# Design review: an antibody Fv against yeast LST7

The target was protein LST7 from Saccharomyces cerevisiae. The modelled site combined a strand and its neighbouring loops with a helix and the loop leading into it.

Target sequence: MSSTVISLAHFCDKHGPRIISVTQSAEKGTLGEELLVPDYPTESYCESCLLQFPEESTRSMRCFIEDVPFITTQYSSIRYQLLNSIIKRAFSEETMIYDNMPFIFFDDLRGLNLVIGFKLYDENARGNERRYCFILTVDSRSHDDSMKMLSEHWNFIIGGFDKMIAYIKNIHKSEFLGKNKTVENNLETLNNNAFIGSYLRANKSKFGRNLVSLTDDKFLFVRIHKWNSFLLHTVMNENKLP

Starting Fv: VH: QITLKESGPTLVKPTQTLTLTCTFSGFSLKTSGVAVSWIRQPPGKALEWLASIYWEDWTNNNPSLKSRLTVTKDTSKNQVVLTMTNMDPVDTATYYCARLQDYTYFDYWGQGTLVTVSS VL: DIQMTQSPSSLSTSVGDRVTITCRASQGIQSYLAWYQQKPGKAPKLLIYEASSLQSGVASRFSGSGSGTDFTFTISSLQPEDVATYFCQQVYSWPRTFGQGTKLEIK

The two are predicted to dock like this:
């Protein structure tokens, strides 16, 4: 089974490493229904872990590029254990410094994985930061075949992840500054006079926020889905000449 | 080429139920964020969104009219049906169906059908 | 619900003039706004999406700008075929809501 996937993951304060979304392709000319997730339990996911769609009843997103279906879901029943292992490895790596610097790991079980980590400010998070990463996973061939494919698309994949991360950071910064204009003025004046107590009391309402809330962009995961589908399509179909 | 066309009665009496059909071509309801939507425009007044239906049979209705609206689809016929109960003269309007793109805007519209509600 | 308020409600100008129509949202909607043209007896036509992006096949004399709560639609040089009602729509939240429209006339 040859499959290249793109995942978005985070480190949840409650749950540790968790997949937020995974984008996969299905066979050209099909509807990709085997990858759809019509319903899933939400009681084991906190707000920060959930993939949030513009419409609450939606559990999967599907689009088509040149008759190839691309599906984005919270998790994959087919690859769940593998992806869990990959994200645990990614967030354990001491070389990940969350500054958009890519790193790679490979082994016989997990395949080749390209990881780019980033951080967002969140006052509800431990240490006021949420850690995220995008992961391209190539799990189909020998190490040499996977490295060849990655090297042929390196600049494209890195540039694609960098563009999406920059977009997320930019709209997150805009939302934060827009909400906190009055707070910024007061904070400068107070200079933490009620300092430690105010921060610690915010901790009592430490519901993690998902990316939609952090950016105030209810279409964020639609954009991520379409962008990741585009990246995958390009990587997977680059050399298929008639 | 994407087209939509509304069909149904043009005259309805107060308290009756209105049923309108949107027949579309050039696309299908299989892509996320794409819906067929119903919008109405009373004479001389603003457009009002009524309801949208997506490929997952999932619907989103205007809360101010929620109990009166039902939207269903037949994907094999590329049709969407609006049912609106307890019609009143204030419901006189031109009714449009339109394609919603990316959950956001209406990129293709039908020509509309005027429905008059009078005794 | 987010209320959309357009100004003016009607406008009469000459061919070649610059036309400006404004749209104000009752709360911030970022750039999630569309502009439509509706000619008499015809269906609405999408002109501008995401506040400033021109829809394919739309003449370059049409433009849009703004973000947050205040948005502007401009026709740089009015043409006779531009006689229509123009309206905005917010696409930030549900329910999707429309401005009341601006009727544009010549002379």
């Amino acid at each position: 089974m040859s499959s290249t996937v793109i995942s978005l993951a985070h480190f949840c304060d409650k749950h540790g490493p968790r997949i937020i979304s995974v984008t996969q392709s299905a066979e050209k000319g099909t509807l990709g229904e085997e990858l759809l997730v019509p319903d899933y339990p939400t009681e084991s996911y906190c707000e920060s872990c959930l993939l949030q769609f513009p419409e609450e009843s939606t559990r999967s997103m599907r689009c088509f590029i040149e008759d190839v279906p691309f599906i984005t879901t919270q998790y994959s029943s087919i690859r769940y254990q593998l992806l869990n292992s990959i994200i645990k490895r990614a967030f354990s790596e001491e070389t990940m410094i969350y500054d958009n610097m890519p790193f790679i790991f490979f082994d016989d079980l997990r395949g080749l994985n390209l990881v780019i980590g980033f951080k967002l400010y969140d006052e509800n998070a431990r240490g006021n930061e949420r850690r995220y990463c995008f992961i391209l996973t190539v799990d189909s061939r020998s190490h040499d075949d996977s490295m060849k494919m990655l090297s042929e698309h390196w600049n494209f994949i890195i540039g694609g992840f960098d563009k999406m991360i920059a977009y997320i950071k930019n709209i997150h910064k805009s939302e934060f500054l827009g909400k906190n204009k009055t707070v910024e003025n007061n904070l400068e004046t107070l200079n933490n006079n009620a300092f430690i107590g105010s921060y610690l009391r915010a901790n009592k309402s430490k519901f993690g926020r998902n990316l939609v809330s952090l950016t105030d962009d209810k279409f964020l995961f639609v954009r991520i889905h379409k962008w990741n589908s585009f990246l995958l399509h390009t990587v997977m179909n680059e050399n298929k000449l008639p | 080429q994407i087209t939509l066309k509304e069909s149904g009665p043009t005259l309805v009496k107060p308290t009756q139920t209105l049923t309108l059909t949107c027949t579309f071509s050039g696309f299908s309801l299989k892509t996320s964020g794409v819906a067929v939507s119903w919008i109405r425009q009373p004479p001389g007044k603003a457009l009002e969104w009524l309801a949208s239906i997506y490929w997952e049979d999932w619907t989103n209705n205007n809360p101010s009219l929620k109990s009166r609206l039902t939207v269903t689809k037949d994907t094999s016929k590329n049709q969407v049906v609006l049912t609106m109960t307890n019609m009143d003269p204030v419901d006189t309007a031109t009714y449009y169906c339109a394609r919603l793109q990316d959950y956001t805007y209406f990129d293709y519209w039908g020509q509309g059908t005027l429905v008059t509600v009078s005794s | 619900d987010i209320q959309m308020t357009q100004s003016p409600s009607s406008l009469s100008t000459s061919v070649g003039d610059r036309v400006t129509i404004t749209c104000r949202a009752s709360q911030g909607i970022q750039s999630y706004l569309a502009w439509y043209q509706q000619k008499p007896g015809k269906a609405p036509k999408l002109l501008i999406y995401e506040a400033s992006s021109l829809q394919s096949g739309v003449a370059s004399r049409f433009s849009g700008s703004g973000s947050g709560t205040d948005f502007t639609f401009t026709i740089s040089s009015l043409q006779p075929e531009d006689v229509a009602t123009y309206f905005c729509q917010q696409v930030y939240s549900w329910p999707r809501t429309f401005g009341q429209g601006t009727k544009l006339e010549i002379k």

All structures and changes in binding came from computation, not experiment. Numbering is sequential along each chain; antibody residues are marked heavy or light, and all others belong to LST7. Each design was compared with its parent, the best design up to that point.

## 1. Heavy Ser32Leu

Heavy Ser32, in CDR-H1, lay against target Met61 and hydrogen-bonded to the Arg62 backbone through both its hydroxyl and its own backbone. With leucine, the design was expected to be a much weaker binder and was dropped. No reliable binding mode emerged, perhaps because of the lost hydroxyl or the added bulk.

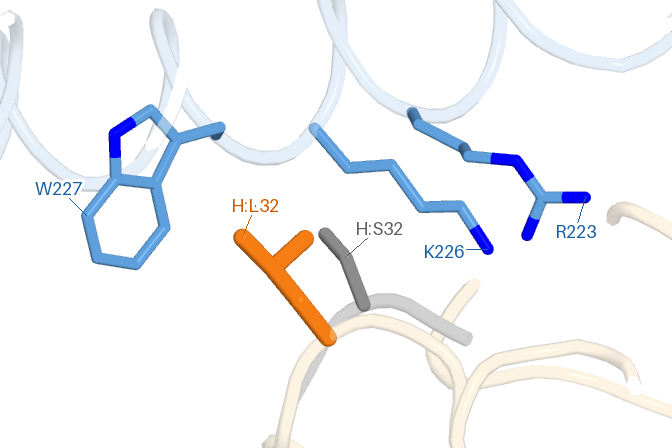
Heavy Ser32Leu with the parent superposed, showing the old side chain in gray, the new in orange, and target Arg223, Lys226 and Trp227 in blue. Each close-up shows one of several predicted models, with close polar atoms joined by dashes; only those that persist from model to model count as bonds in the text.

## 2. Light Val91Leu

Light Val91, in CDR-L3, only grazed target Phe219. Leucine was predicted to weaken binding greatly, so the parent stayed. The Fv could not be placed with confidence, and the contacts offered no explanation.

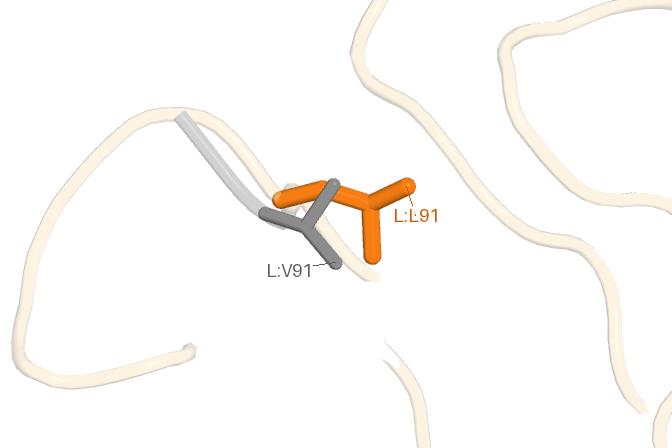
Light Val91Leu with the parent superposed and no target residue near enough to draw.

## 3. Light Trp94Asp

Light Trp94, in CDR-L3, donated a hydrogen bond to target Glu55. By the model, the aspartate design was far less likely to bind, and it was set aside. Its pose was uncertain, but replacing a donor with a negative charge plausibly repelled Glu55.

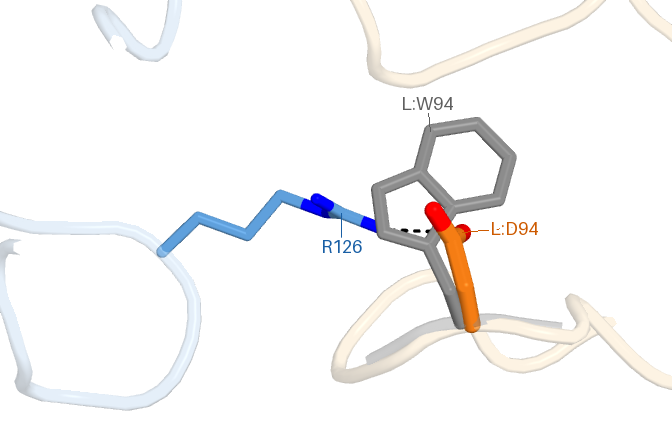
Light Trp94Asp and target Arg126, with the parent superposed.

## 4. Light Val91Phe

Light Val91, at the edge of target Phe219, became phenylalanine. This mutation was predicted to strengthen binding, and the design became the parent. The ring packed against Phe219, while light Tyr92 gained contact with Lys218, heavy Asp102 with Val222 and heavy Ser32 with Arg62. Heavy Tyr103 no longer rested on Phe219. Given the leucine result, a flat aromatic shape probably mattered more than hydrophobicity alone.

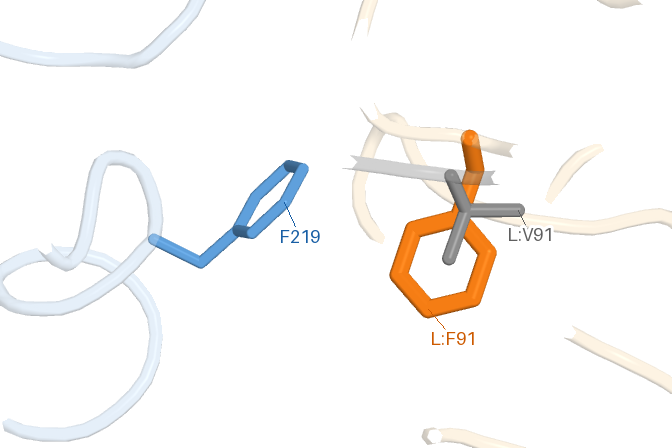
Light Val91Phe and target Phe219.

## 5. Light Gln30Asn

Light Gln30, in CDR-L1, touched target Asp216 and hydrogen-bonded to its backbone and side chain. Asparagine left predicted binding about the same, so design 4 remained the parent. The shorter amide kept the backbone bond, which apparently sufficed.

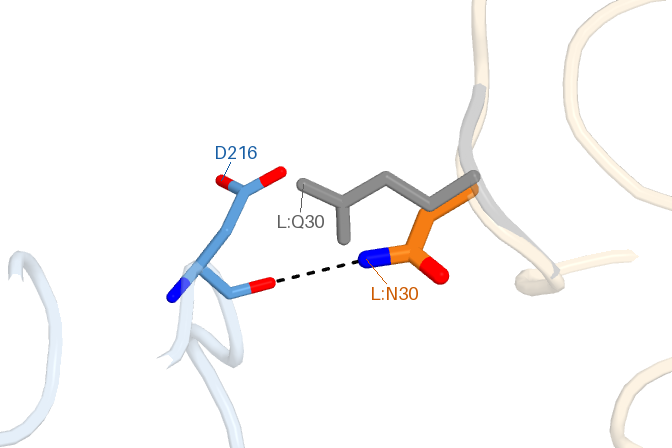
Light Gln30Asn and target Asp216.

## 6. Light Gln30Asp/Tyr92Asp

Light Gln30 bonded to target Asp216, while light Tyr92, in CDR-L3, met Lys218 through packing and a backbone hydrogen bond. The double mutant was expected to be a weaker binder and was not kept. Light Asp92 formed a salt bridge with Lys218, but light Asp30 sat near the similarly charged Asp216. That repulsion, or the lost tyrosine packing, may have outweighed the bridge.

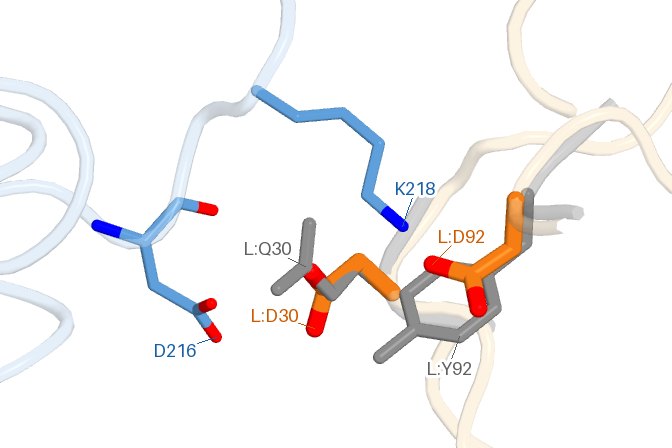
Light Gln30Asp/Tyr92Asp with target Asp216 and Lys218.

## 7. Heavy Tyr54Arg/Asp102Trp

Heavy Tyr54, in CDR-H2, brushed target Glu55; heavy Asp102, in CDR-H3, touched Val222 and formed a salt bridge with Lys226. Together the mutations were predicted to weaken binding sharply, and neither was retained. No dependable complex formed in the model. Losing the bridge was a plausible cause, though the two effects could not be separated.

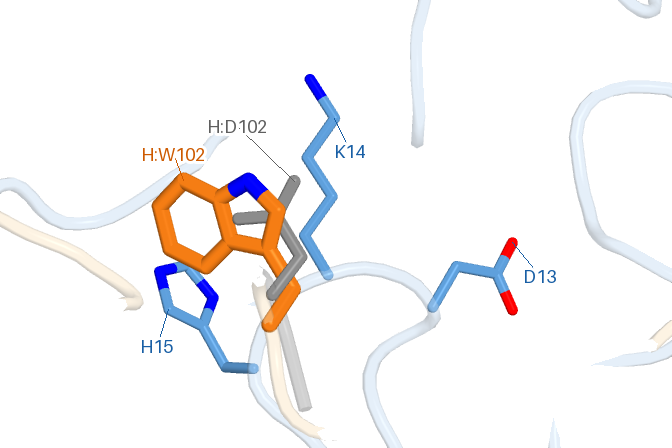
Heavy Asp102Trp and target Asp13, Lys14 and His15, with the parent superposed.

## 8. Heavy Asn60Arg/light Gln30Asn

Heavy Asn60, in CDR-H2, had no consistent target contact, and light Gln30 bonded to Asp216. This design was more likely to bind, by the model, and became the parent. Heavy Arg60 formed a salt bridge with Glu55, heavy Tyr54 hydrogen-bonded to the same glutamate, and light Asn30 still bonded to Asp216. Since the light mutation alone had been neutral, the gain probably came from arginine's reach and positive charge.

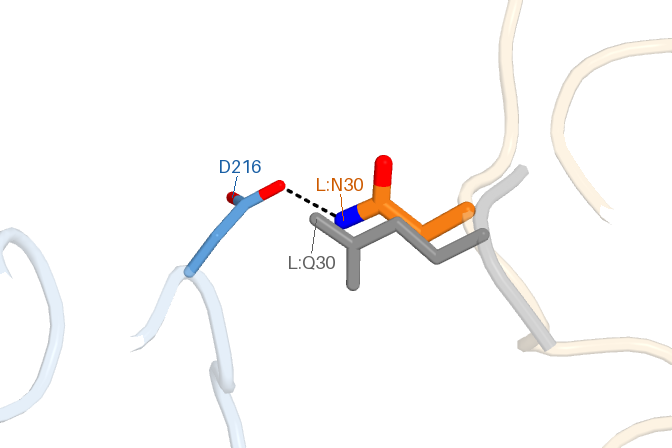
Light Gln30Asn beside target Asp216.

## 9. Heavy Ser32Ala/Tyr54Arg

Heavy Ser32 held the backbone of target Arg62, and heavy Tyr54 bonded to Glu55. Replacing both was expected to give a far weaker binder, so design 8 stood. The pose was unresolved. Each mutation removed a hydrogen-bonding hydroxyl, and either could have been responsible.

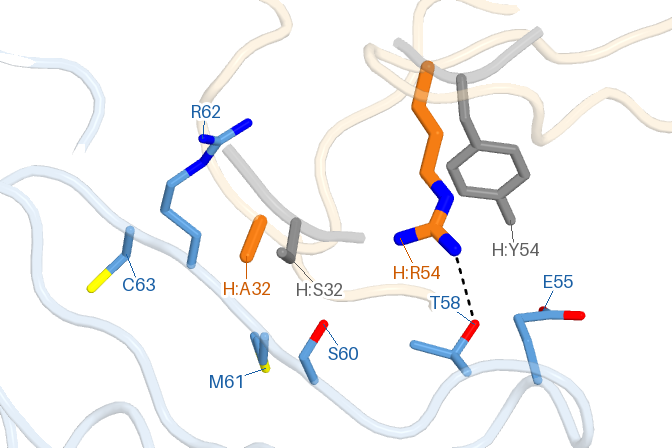
Heavy Ser32Ala/Tyr54Arg with target Glu55, Thr58, Ser60, Met61, Arg62 and Cys63.

## 10. Heavy Arg60Asn/Asp102Trp

Heavy Arg60 and heavy Asp102 formed salt bridges with target Glu55 and Lys226, respectively. The model rated the mutant much less likely to bind, and it was discarded. It lacked a trustworthy pose. The sequence differed from design 5 only by heavy Trp102, suggesting that a bulky, neutral ring there added to the cost of losing the arginine.

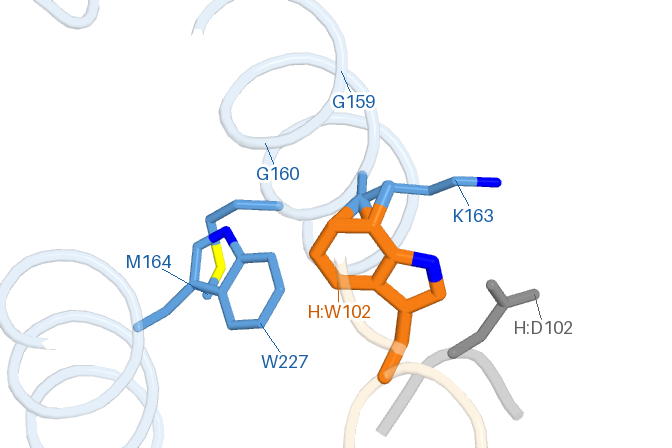
Heavy Asp102Trp and target Gly159, Gly160, Lys163, Met164 and Trp227, with the parent superposed.

## 11. Heavy Lys30Arg/Trp58Lys

Heavy Lys30, in CDR-H1, touched target Leu31 and Phe64 and made a backbone hydrogen bond to Arg62. Heavy Trp58, in CDR-H2, rested on Ser57 and Thr58. The paired mutations were predicted to strengthen binding and were carried forward. Heavy Arg30 kept the Arg62 and Phe64 contacts and added a salt bridge to Asp67, while heavy Lys58 hydrogen-bonded to Ser57. Both side chains plausibly suited these polar, acidic loops, but neither mutation was tested alone.

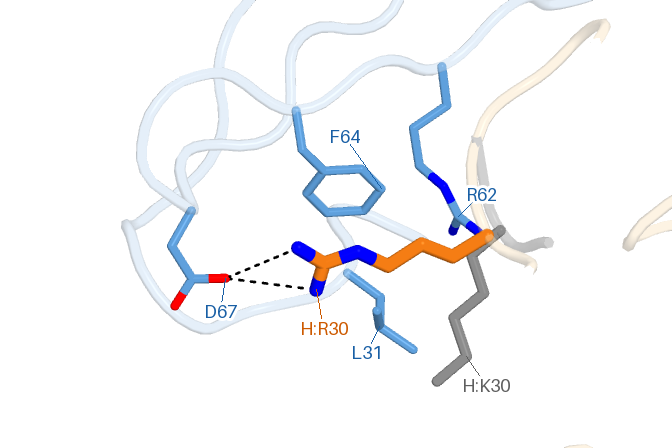
Heavy Lys30Arg with target Leu31, Arg62, Phe64 and Asp67.

## 12. Heavy Ser32Glu/light Glu50Tyr

Heavy Ser32 sat against target Met61 and Arg62, and light Glu50, in CDR-L2, formed a salt bridge with Arg223. The result was expected to be a much weaker binder, leaving design 11 as the parent. Heavy Glu32 kept the backbone pairing with Arg62 but lacked the hydroxyl's bond, and light Tyr50 merely leaned on Arg223. Heavy Arg30 also lost Asp67 and lay near positively charged Arg62. These polar losses probably added up.

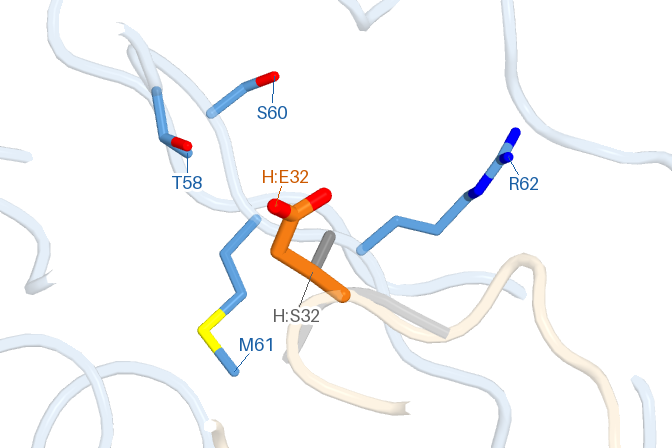
Heavy Ser32Glu with target Thr58, Ser60, Met61 and Arg62.

## 13. Heavy Ser32Glu/Lys58Tyr

Heavy Ser32 bonded to the target Arg62 backbone, and heavy Lys58 to Ser57. Binding was predicted to weaken greatly, and the parent was retained. Heavy Tyr58 only skimmed Glu55, the serine's hydroxyl bond was gone, and heavy Arg30 again left Asp67, this time pairing with Glu33. The repeated shift suggested that heavy Glu32 disturbed CDR-H1.

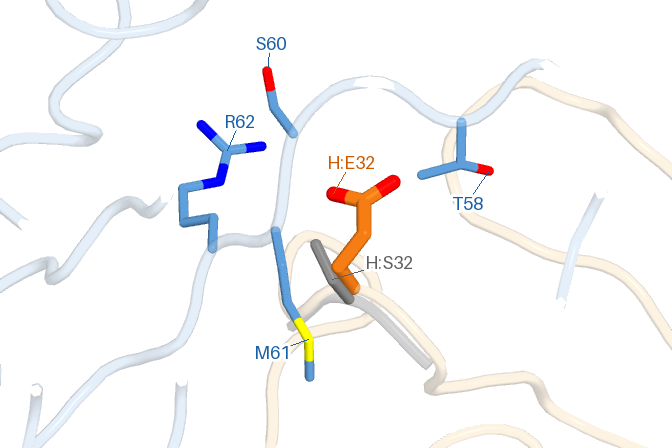
Heavy Ser32Glu beside target Thr58, Ser60, Met61 and Arg62.

## 14. Heavy Lys58Trp/light Tyr32Arg

Heavy Lys58 bonded to target Ser57. Light Tyr32, in CDR-L1, lay against Lys218 and Phe219 and hydrogen-bonded to the Asp216 and Lys218 backbones. By the model, this design was far less likely to bind, and it was dropped. No convincing pose was found. Earlier parents had tolerated heavy Trp58, so suspicion fell on light Arg32, which replaced an aromatic ring with positive charge near Lys218.

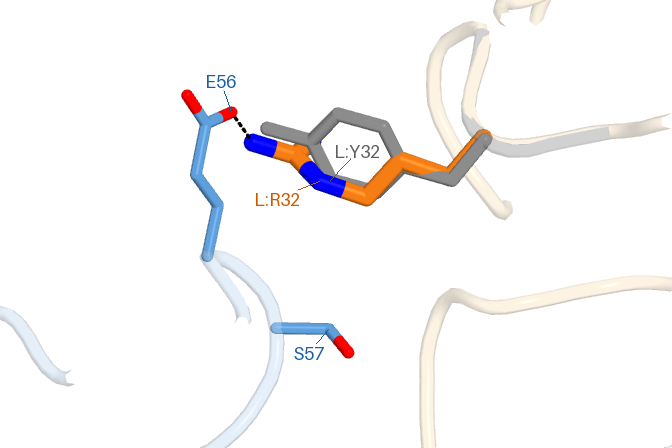
Light Tyr32Arg and target Glu56 and Ser57, with the parent superposed.

## What the predictions favored

Design 11 was best overall, carrying heavy Lys30Arg/Trp58Lys/Asn60Arg and light Gln30Asn/Val91Phe. It had a confidently modelled interface and was expected to be a far stronger binder than the starting Fv.

Final Fv: VH: QITLKESGPTLVKPTQTLTLTCTFSGFSLRTSGVAVSWIRQPPGKALEWLASIYWEDKTRNNPSLKSRLTVTKDTSKNQVVLTMTNMDPVDTATYYCARLQDYTYFDYWGQGTLVTVSS VL: DIQMTQSPSSLSTSVGDRVTITCRASQGINSYLAWYQQKPGKAPKLLIYEASSLQSGVASRFSGSGSGTDFTFTISSLQPEDVATYFCQQFYSWPRTFGQGTKLEIK

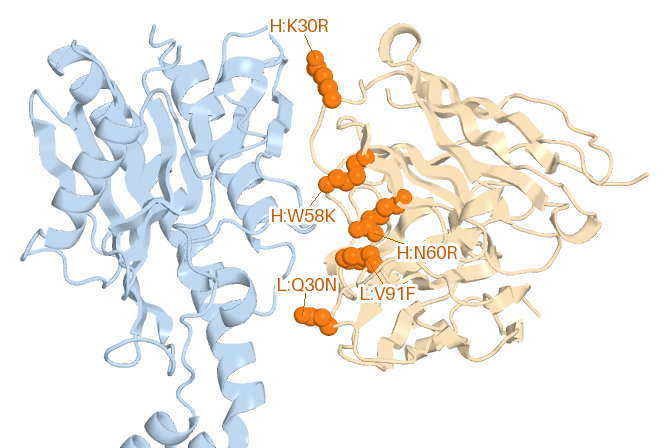
The final complex, with LST7 in pale blue, the Fv in pale orange and side chains that differ from the start as orange spheres.

Along the target strand, the predictions favored a small hydroxyl side chain at heavy 32. Around Phe219 they favored aromatic rings at light 91 and probably light 32, with either amide at light 30 beside Asp216. Elsewhere they preferred complementary charge and hydrogen bonding: heavy Arg60 and donors such as heavy Tyr54 at Glu55, and the combination of heavy Arg30 at Asp67 with heavy Lys58 at Ser57. Acids at heavy 102 and light 50 appeared to suit Lys226 and Arg223, though that evidence came from paired mutations.

The predictions argued against replacing heavy Ser32, putting leucine at light 91, placing acids near Glu55 or Asp216, and trading the salt bridges to the helix for aromatic bulk.